The chemical problem at this site on nucleoside diphosphate kinase from Bacillota was one of mixed surfaces: a pocket lined with basic side chains, an acidic rim and a patch of aromatic and aliphatic residues, all to be matched by a 63-residue helical minibinder. Every structure and outcome below was predicted computationally, and none was checked by experiment.

Target: MAVEQTYIMLKPDAIQRQLLGEIISRIERKGYQIVQAKLMDLDSEIIANHYAHLLEQNFYSKLEAYMLSGPVFAMIVEGEEAIQGMRTLMGPTNVFAAMPGTIRGDFATDLTYNTIHGSDSPEAAEVEIKQFFG

Starting binder: QNRRENYKGFSSDSMQDLIEILELLIKDYEEEIARGEDREENAMIVRELRELIEILEEMLEER

The predicted pose of the binder on its target:
Amino acid sequence: MAVEQTYIMLKPDAIQRQLLGEIISRIERKGYQIVQAKLMDLDSEIIANHYAHLLEQNFYSKLEAYMLSGPVFAMIVEGEEAIQGMRTLMGPTNVFAAMPGTIRGDFATDLTYNTIHGSDSPEAAEVEIKQFFG
Amino acid sequence: QNRRENYKGFSSDSMQDLIEILELLIKDYEEEIARGEDREENAMIVRELRELIEILEEMLEER
Repeated sequence: MAVEQTYIMLKPDAIQRQLLGEIISRIERKGYQIVQAKLMDLDSEIIANHYAHLLEQNFYSKLEAYMLSGPVFAMIVEGEEAIQGMRTLMGPTNVFAAMPGTIRGDFATDLTYNTIHGSDSPEAAEVEIKQFFG
Repeated sequence: QNRRENYKGFSSDSMQDLIEILELLIKDYEEEIARGEDREENAMIVRELRELIEILEEMLEER
């Protein structure tokens, strides 16, 4: 039976609103395992790796400055169908379409502060895990 | 350039995060234009940012 991993990140708004423990509890109650986790400040190297195609743009330095605005809580979450299972638990990217009971449906109040980021495909998970934990 | 290819590995959340930041950048550059600072260069940057947002929004709608 193949175990799947996905990348999950709590955004600075979730940390500021003190939702870290609640969100971790929901992940564990769903039956998934958090196999790596770190509270981290993004840095120029991580941002440059993620946005390598934008490095030569006139606006890159301002983009980087916005990305350095606060800490995130990054996790690798593991379990059967973890990519789709976490997407279901999180709710859709459009927070106003998110059902009550999902993380976004219960806690997100606008598109700018949608609380949580998660991989939505195996390809995205592989890239994001390498960028933030590799 | 295959601009969409740059984002095929991005999750929907990553594309939305980038859109939000690009909108903040546009606001900053528009304030510089209003102050008369590098108006032609900043207008070109705003146009580039809007084109990128449109690409990302189209990709999000396809998902």

Each design was made from the best so far, the incumbent, which stayed in place unless beaten. Replacements were always in the binder, and the residues they are described as contacting belong to the target.

## Design 1: G9L/D13L/Y29L

Loop residue G9 grazed A124. On helix 2, D13 formed salt bridges with R87 and R104, and Y29 rested on F59 and K62. Per the model, binding fell sharply. No reliable pose emerged; losing the aspartate's charge was a plausible cause, though not an isolated one.

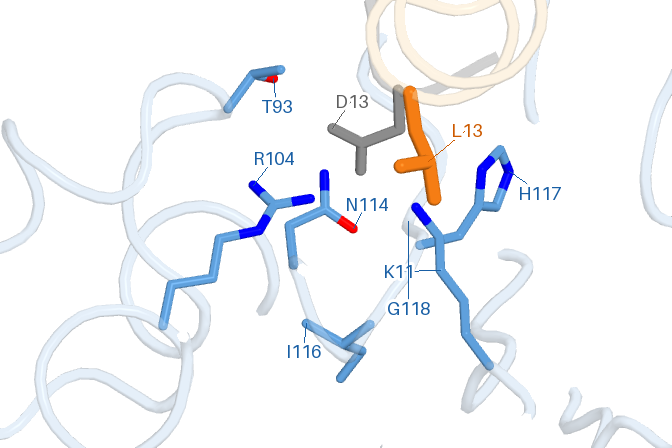
D13L laid onto the earlier pose near K11, R104 and H117, with the old side chain gray, the new one orange and target residues blue. In every panel, a dashed line is a polar contact in that particular model; only those that persist from model to model count as bonds in the text.

## Design 2: D17E/L25I

On helix 2, D17 paired with K11, while L25 lay against F59, K62, L63 and Y66. In predicted binding, the advantage went to the variant, which became the incumbent. E17 kept the salt bridge and added a hydrogen bond to H117, suggesting that extra reach helped. I25 left F59, which binder L22 picked up. Either replacement could have contributed.

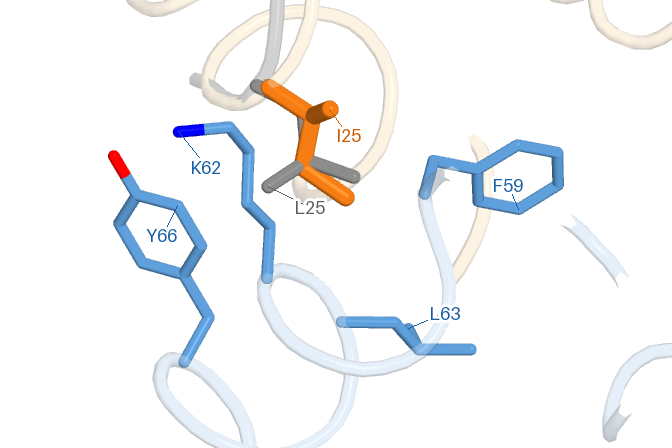
L25I beside target F59, K62, L63 and Y66.

## Design 3: G9L/I21V

G9 only brushed E123, A124 and V127; I21, on helix 2, contacted L63, Y66 and M67. The prediction amounted to an improvement, and both replacements were carried forward. L9 settled against V127 and V21 kept the same partners, so the added nonpolar contact may have helped.

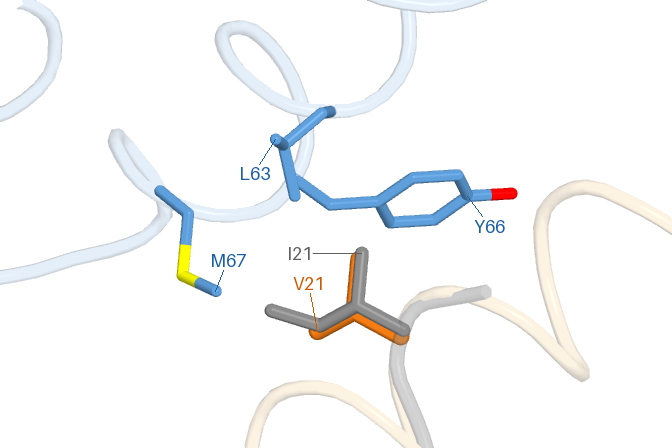
I21V beside target L63, Y66 and M67.

## Design 4: N6D/M15L

N6, on helix 1, touched H53, while M15, on helix 2, had no lasting partner. Modelled with the target, the variant seemed no different as a binder and was not kept. D6 still touched H53 and L15 stayed off the interface, consistent with little change.

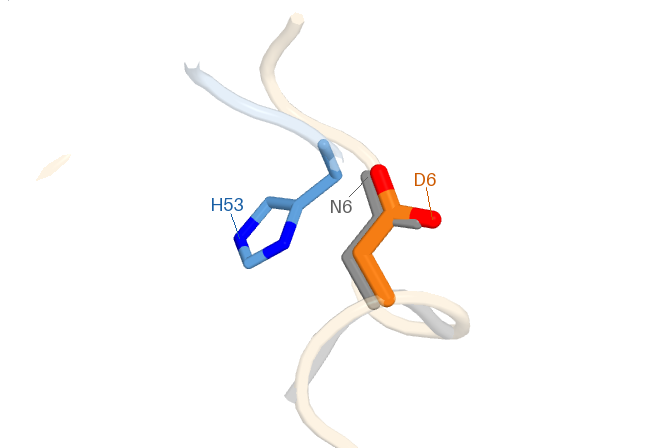
N6D beside target H53.

## Design 5: S11H/I45Y

Loop residue S11 hydrogen-bonded to E128, and I45, on helix 3, touched N58. Bearing these replacements, the binder was predicted to bind far less strongly. It could not be placed confidently; either ring may have been too bulky.

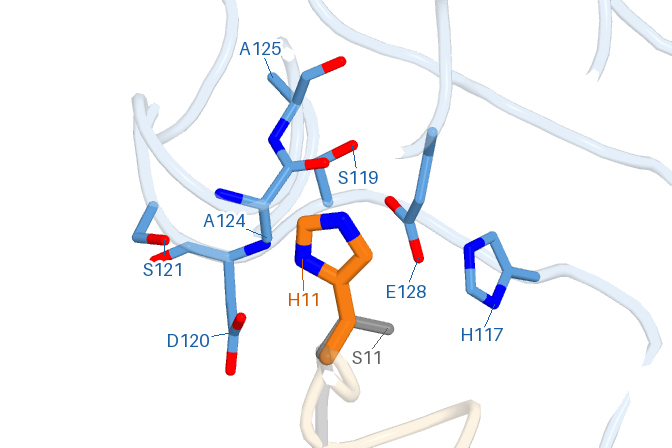
S11H laid onto the earlier pose near target D120, A124 and E128.

## Design 6: Y7W/L49Y

Y7, on helix 1, leaned on and hydrogen-bonded to H53; L49, on helix 3, touched F59. The calculation suggested much poorer binding. W7 contacted H53 and L54 without the hydrogen bond, Y49 gained one to N58, and binder L18 traded Y51 for L54 and F59. The larger rings may have disturbed neighboring packing.

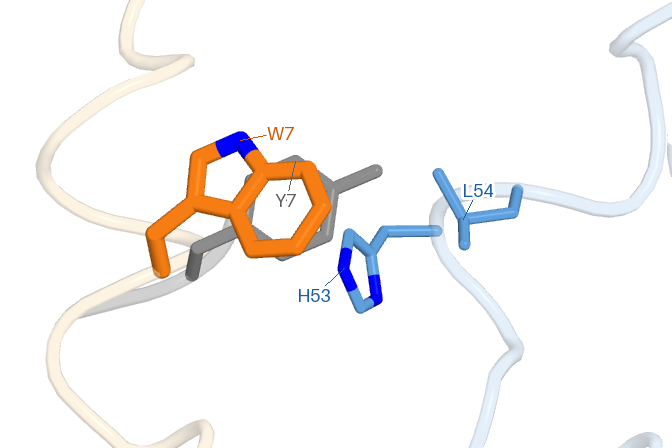
Y7W beside target H53 and L54.

## Design 7: E20Y/E32Y

On helix 2, E20 touched T112 and E32 formed a salt bridge with K62. Modelled binding moved downward. Y20 still touched T112, while Y32 met K62 through packing and a hydrogen bond. That may have been a poor exchange for a charge pair, even though binder D28 now bridged to K62.

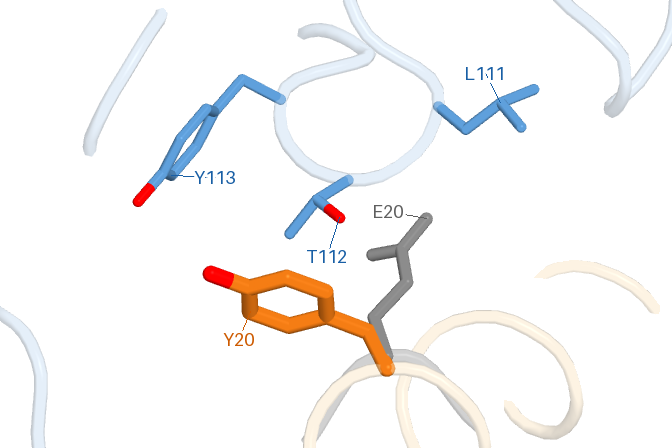
E20Y beside target L111, T112 and Y113.

## Design 8: D13Y/L52I

Besides pairing with R87 and R104, D13 hydrogen-bonded to T93 and the G118 backbone. L52, on helix 3, scarcely reached F59. The computed comparison went heavily to the incumbent. The pose was uncertain, but a large neutral ring probably suited the basic pocket poorly.

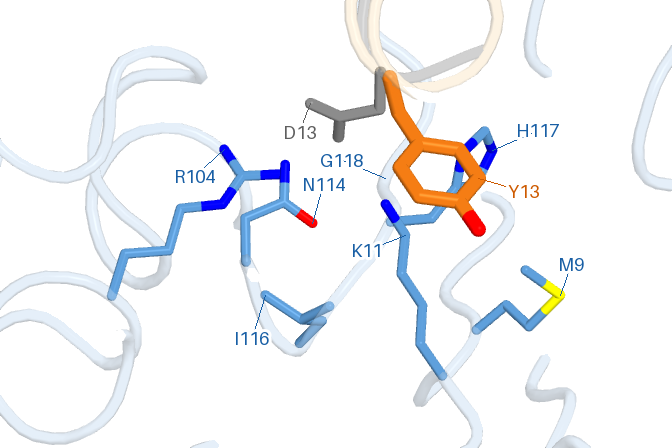
D13Y laid onto the earlier pose near target K11, R104 and G118.

## Design 9: E17D/V21I/I25L

These replacements restored starting residues. In this comparison E17 touched M67, while V21 and I25 shared L63 and Y66. The predicted result was a setback. D17 paired with K11 and I21 and L25 covered the patch, but binder D28 lost its packing against Y66. The three earlier replacements evidently helped as a group.

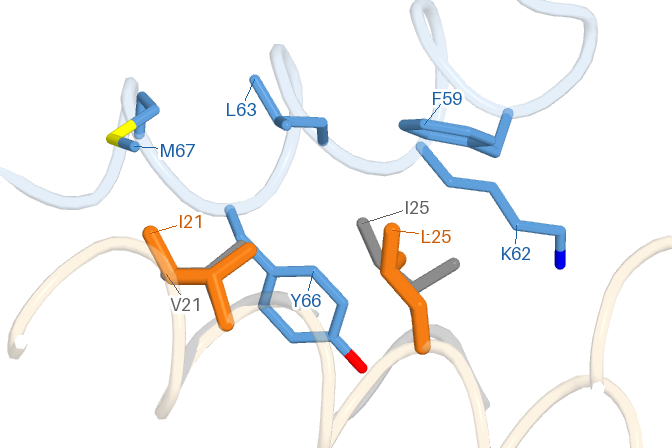
I25L and V21I beside target F59, L63, Y66 and M67.

## Design 10: S12M/Y29F/L52S

S12, at the start of helix 2, hydrogen-bonded to D120 through both backbone and side chain. Y29 lay on F59 and K62, and L52 grazed F59. In the modelled complex, the variant appeared a far weaker binder. Without a dependable pose, the lost S12 hydroxyl was only one suspect; serine at 52 might also have loosened the binder's fold.

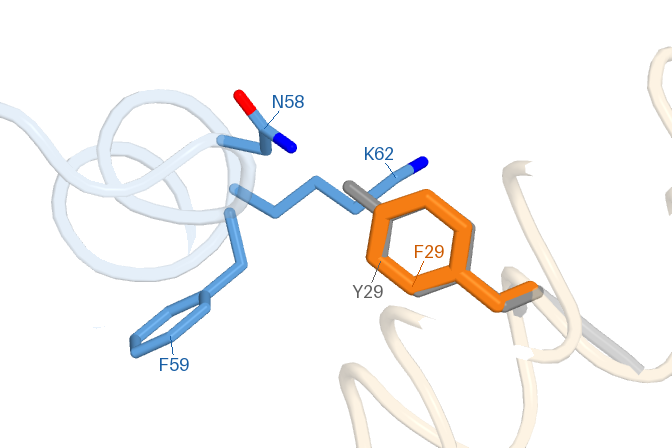
Y29F laid onto the earlier pose near target N58, F59 and K62.

## Design 11: N6D/Y7F/M15L

N6 and Y7 both touched H53, Y7 with a hydrogen bond, and M15 had no regular partner. With these replacements, the binder was expected to bind more strongly, and it became the incumbent. F7 rested on L54, as binder L18 now did too. Since N6D/M15L alone had been neutral, Y7F likely made the difference, perhaps because a ring without a hydroxyl suited the nonpolar leucine.

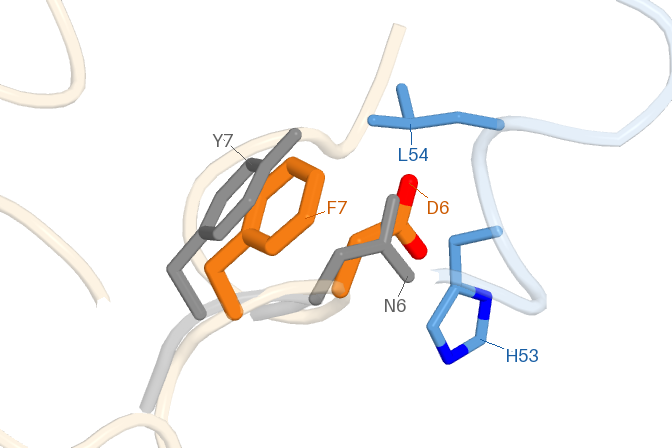
Y7F and N6D beside target H53 and L54.

## Design 12: F10Y/L24F/Y29R

Loop residue F10 sat against H50 and Y51; on helix 2, L24 touched Y66, and Y29 touched F59 and K62. The prediction pointed to much poorer binding. Y10 hydrogen-bonded to the H50 backbone, F24 lost steady contact, and R29 brought positive charge close to K62. Repulsion and lost packing probably both mattered.

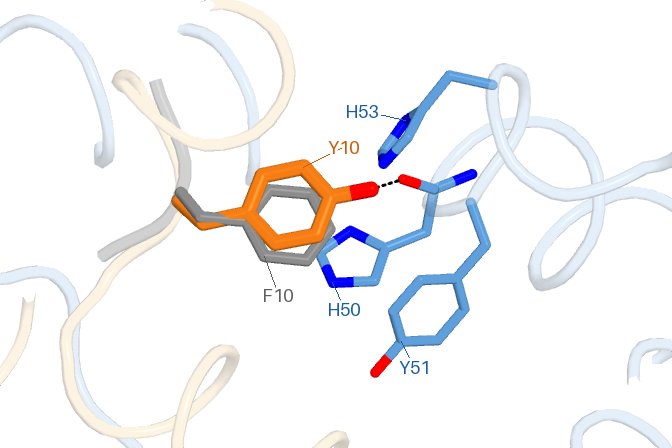
F10Y beside target H50, Y51 and H53.

## Design 13: S11Y/E17A

S11 bonded to E128, and E17 engaged K11 and H117. According to the model, binding dropped steeply. No trustworthy pose resulted. Alanine could not supply the glutamate's polar contacts, and tyrosine may have crowded the rim.

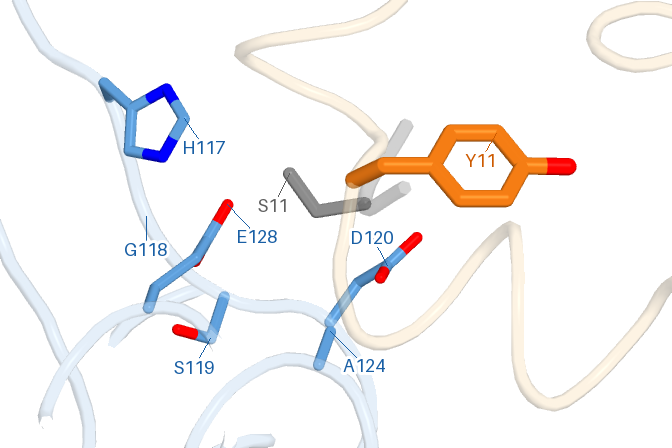
S11Y laid onto the earlier pose near target H117, D120 and E128.

## Design 14: F10L/R63Y

F10 contacted H50 and Y51, while the binder's terminal R63 hardly reached D120. On predicted binding, the incumbent held a large advantage. L10 kept H50 but lost Y51, and Y63 leaned on D120. The missing aromatic contact offered the likelier explanation.

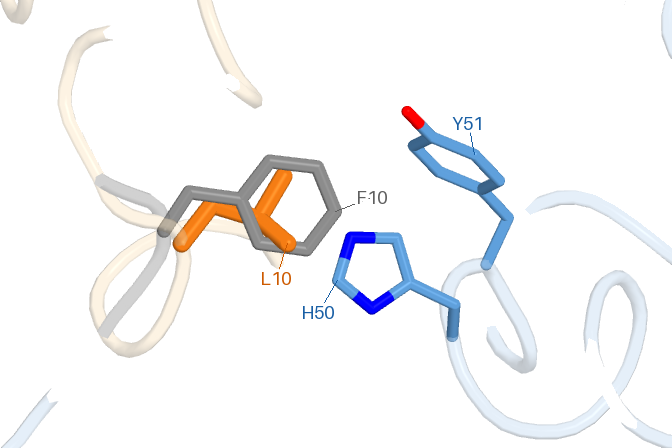
F10L beside target H50 and Y51.

## Design 15: F10Y/D13N

F10 lay on H50 and Y51, and D13 bridged R87 and R104. The computed verdict was a major setback. N13 kept the G118 backbone bond but neither salt bridge, Y10 turned toward H53, and binder S11 and S14 lost E128. Asparagine's near match in shape suggested that charge mattered, although F10Y could share the blame.

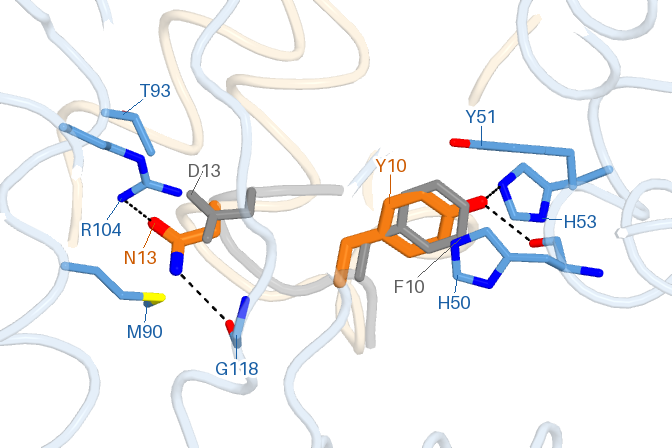
D13N and F10Y with target H50, H53, R104 and G118.

## Design 16: S14V/E17R

S14, on helix 2, hydrogen-bonded to E128, and E17 held K11 and H117. As modelled, this variant looked much weaker. V14 made only glancing contact, R17 lay against M67, and binder D13 lost R87 and G118. An arginine near the basic pocket and the missing hydroxyl plausibly unsettled the polar network.

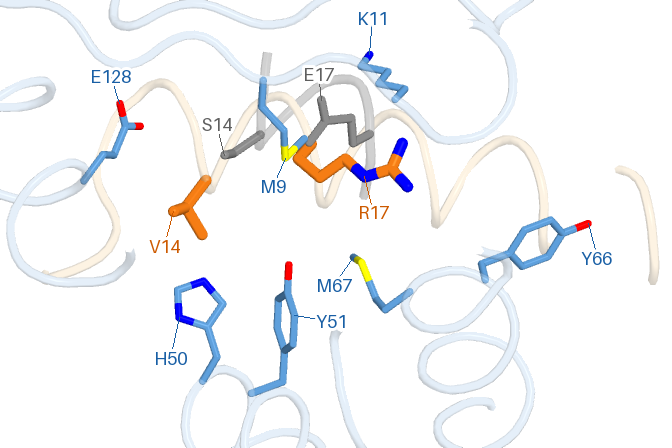
E17R and S14V with target K11, M67 and E128.

## Design 17: S14K/I25F

S14 bonded to E128, while I25 nestled among F59, K62, L63 and Y66. Carrying this pair, the binder was predicted to hold the target far less tightly. The pose shifted, K14 formed no salt bridge with the acidic rim, and F25 lost Y66. Either side chain may have been too large.

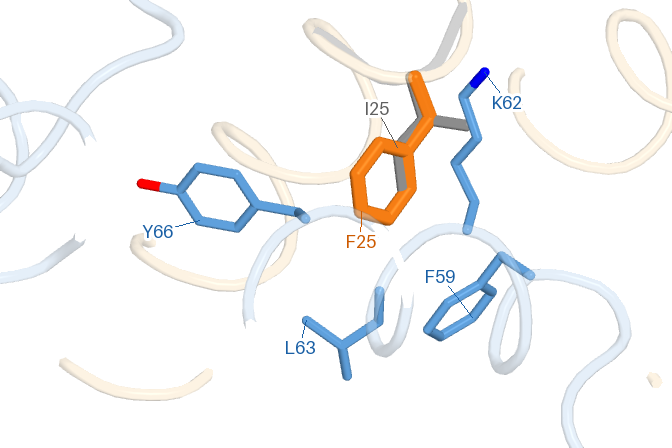
I25F near target F59, L63 and Y66, with the old binder laid onto the new pose.

## Design 18: D6N/F7I

D6 touched H53 and F7 touched L54. The model indicated much poorer binding. N6 kept H53, but I7 found no stable partner. Because position 6 had seemed indifferent in design 4, losing the ring's reach was the probable cause.

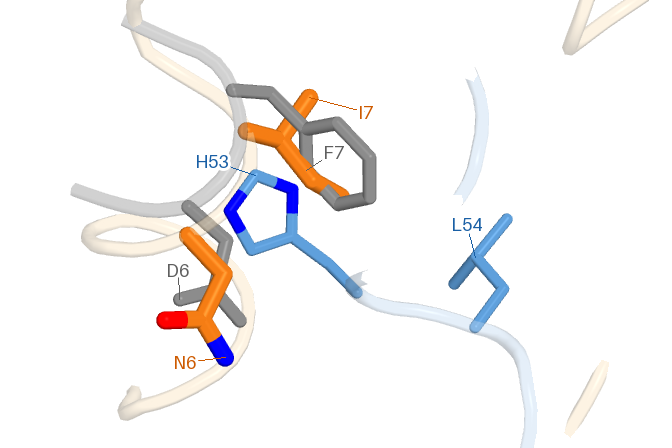
D6N and F7I beside target H53 and L54.

## Design 19: L9G/L22F/I25L

L9 rested on V127; on helix 2, L22 touched F59 and I25 sat between F59 and Y66. Computed binding moved far downward. G9 lost V127, while F22 and L25 kept their predecessors' partners. A bare, more flexible loop would fit design 3, though neither design isolated position 9.

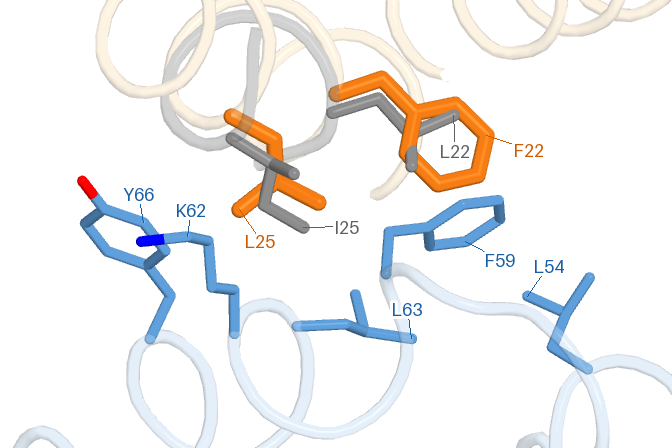
I25L and L22F beside target L54, F59, L63 and Y66.

## What the target favored

The best binder overall was design 11, predicted to bind far better than the start and with a confidently modelled interface. It carried N6D/Y7F/G9L/M15L/D17E/I21V/L25I.

Final binder: QNRREDFKLFSSDSLQELIEVLELIIKDYEEEIARGEDREENAMIVRELRELIEILEEMLEER

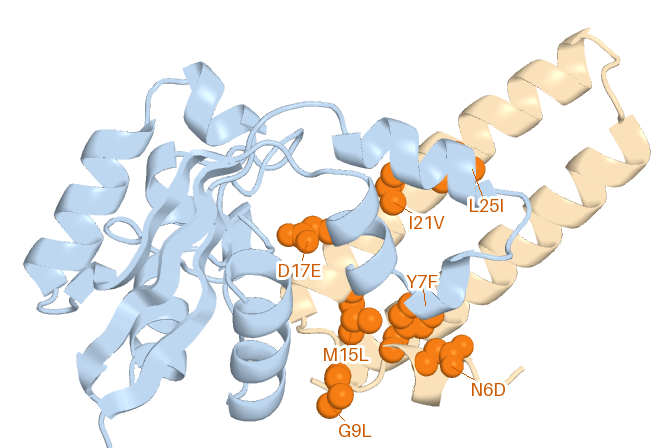
The final complex, with the target pale blue, the binder pale orange and side chains changed from the start as orange spheres.

The predictions favored acidic side chains in the basic pocket: binder D13 against target R87 and R104, and binder E17 reaching target K11 and H117. At the rim, they favored small hydrogen-bonding residues, with binder S11, S12 and S14 meeting target D120 and E128.

Around that polar center, they favored closely fitted nonpolar side chains: phenylalanine at binder positions 7 and 10 for target L54 and H50/Y51, leucine at 9 for target V127, and valine at 21 with isoleucine at 25 for the patch around target L63 and Y66. Binder Y29 and E32 completed the edge at target K62.

Designs fared poorly in the model when they removed these acids, enlarged the serines, put positive charge beside target lysines or added bulkier rings to already packed positions. Since replacements always came in groups, those cautions apply more firmly as patterns than to any single residue.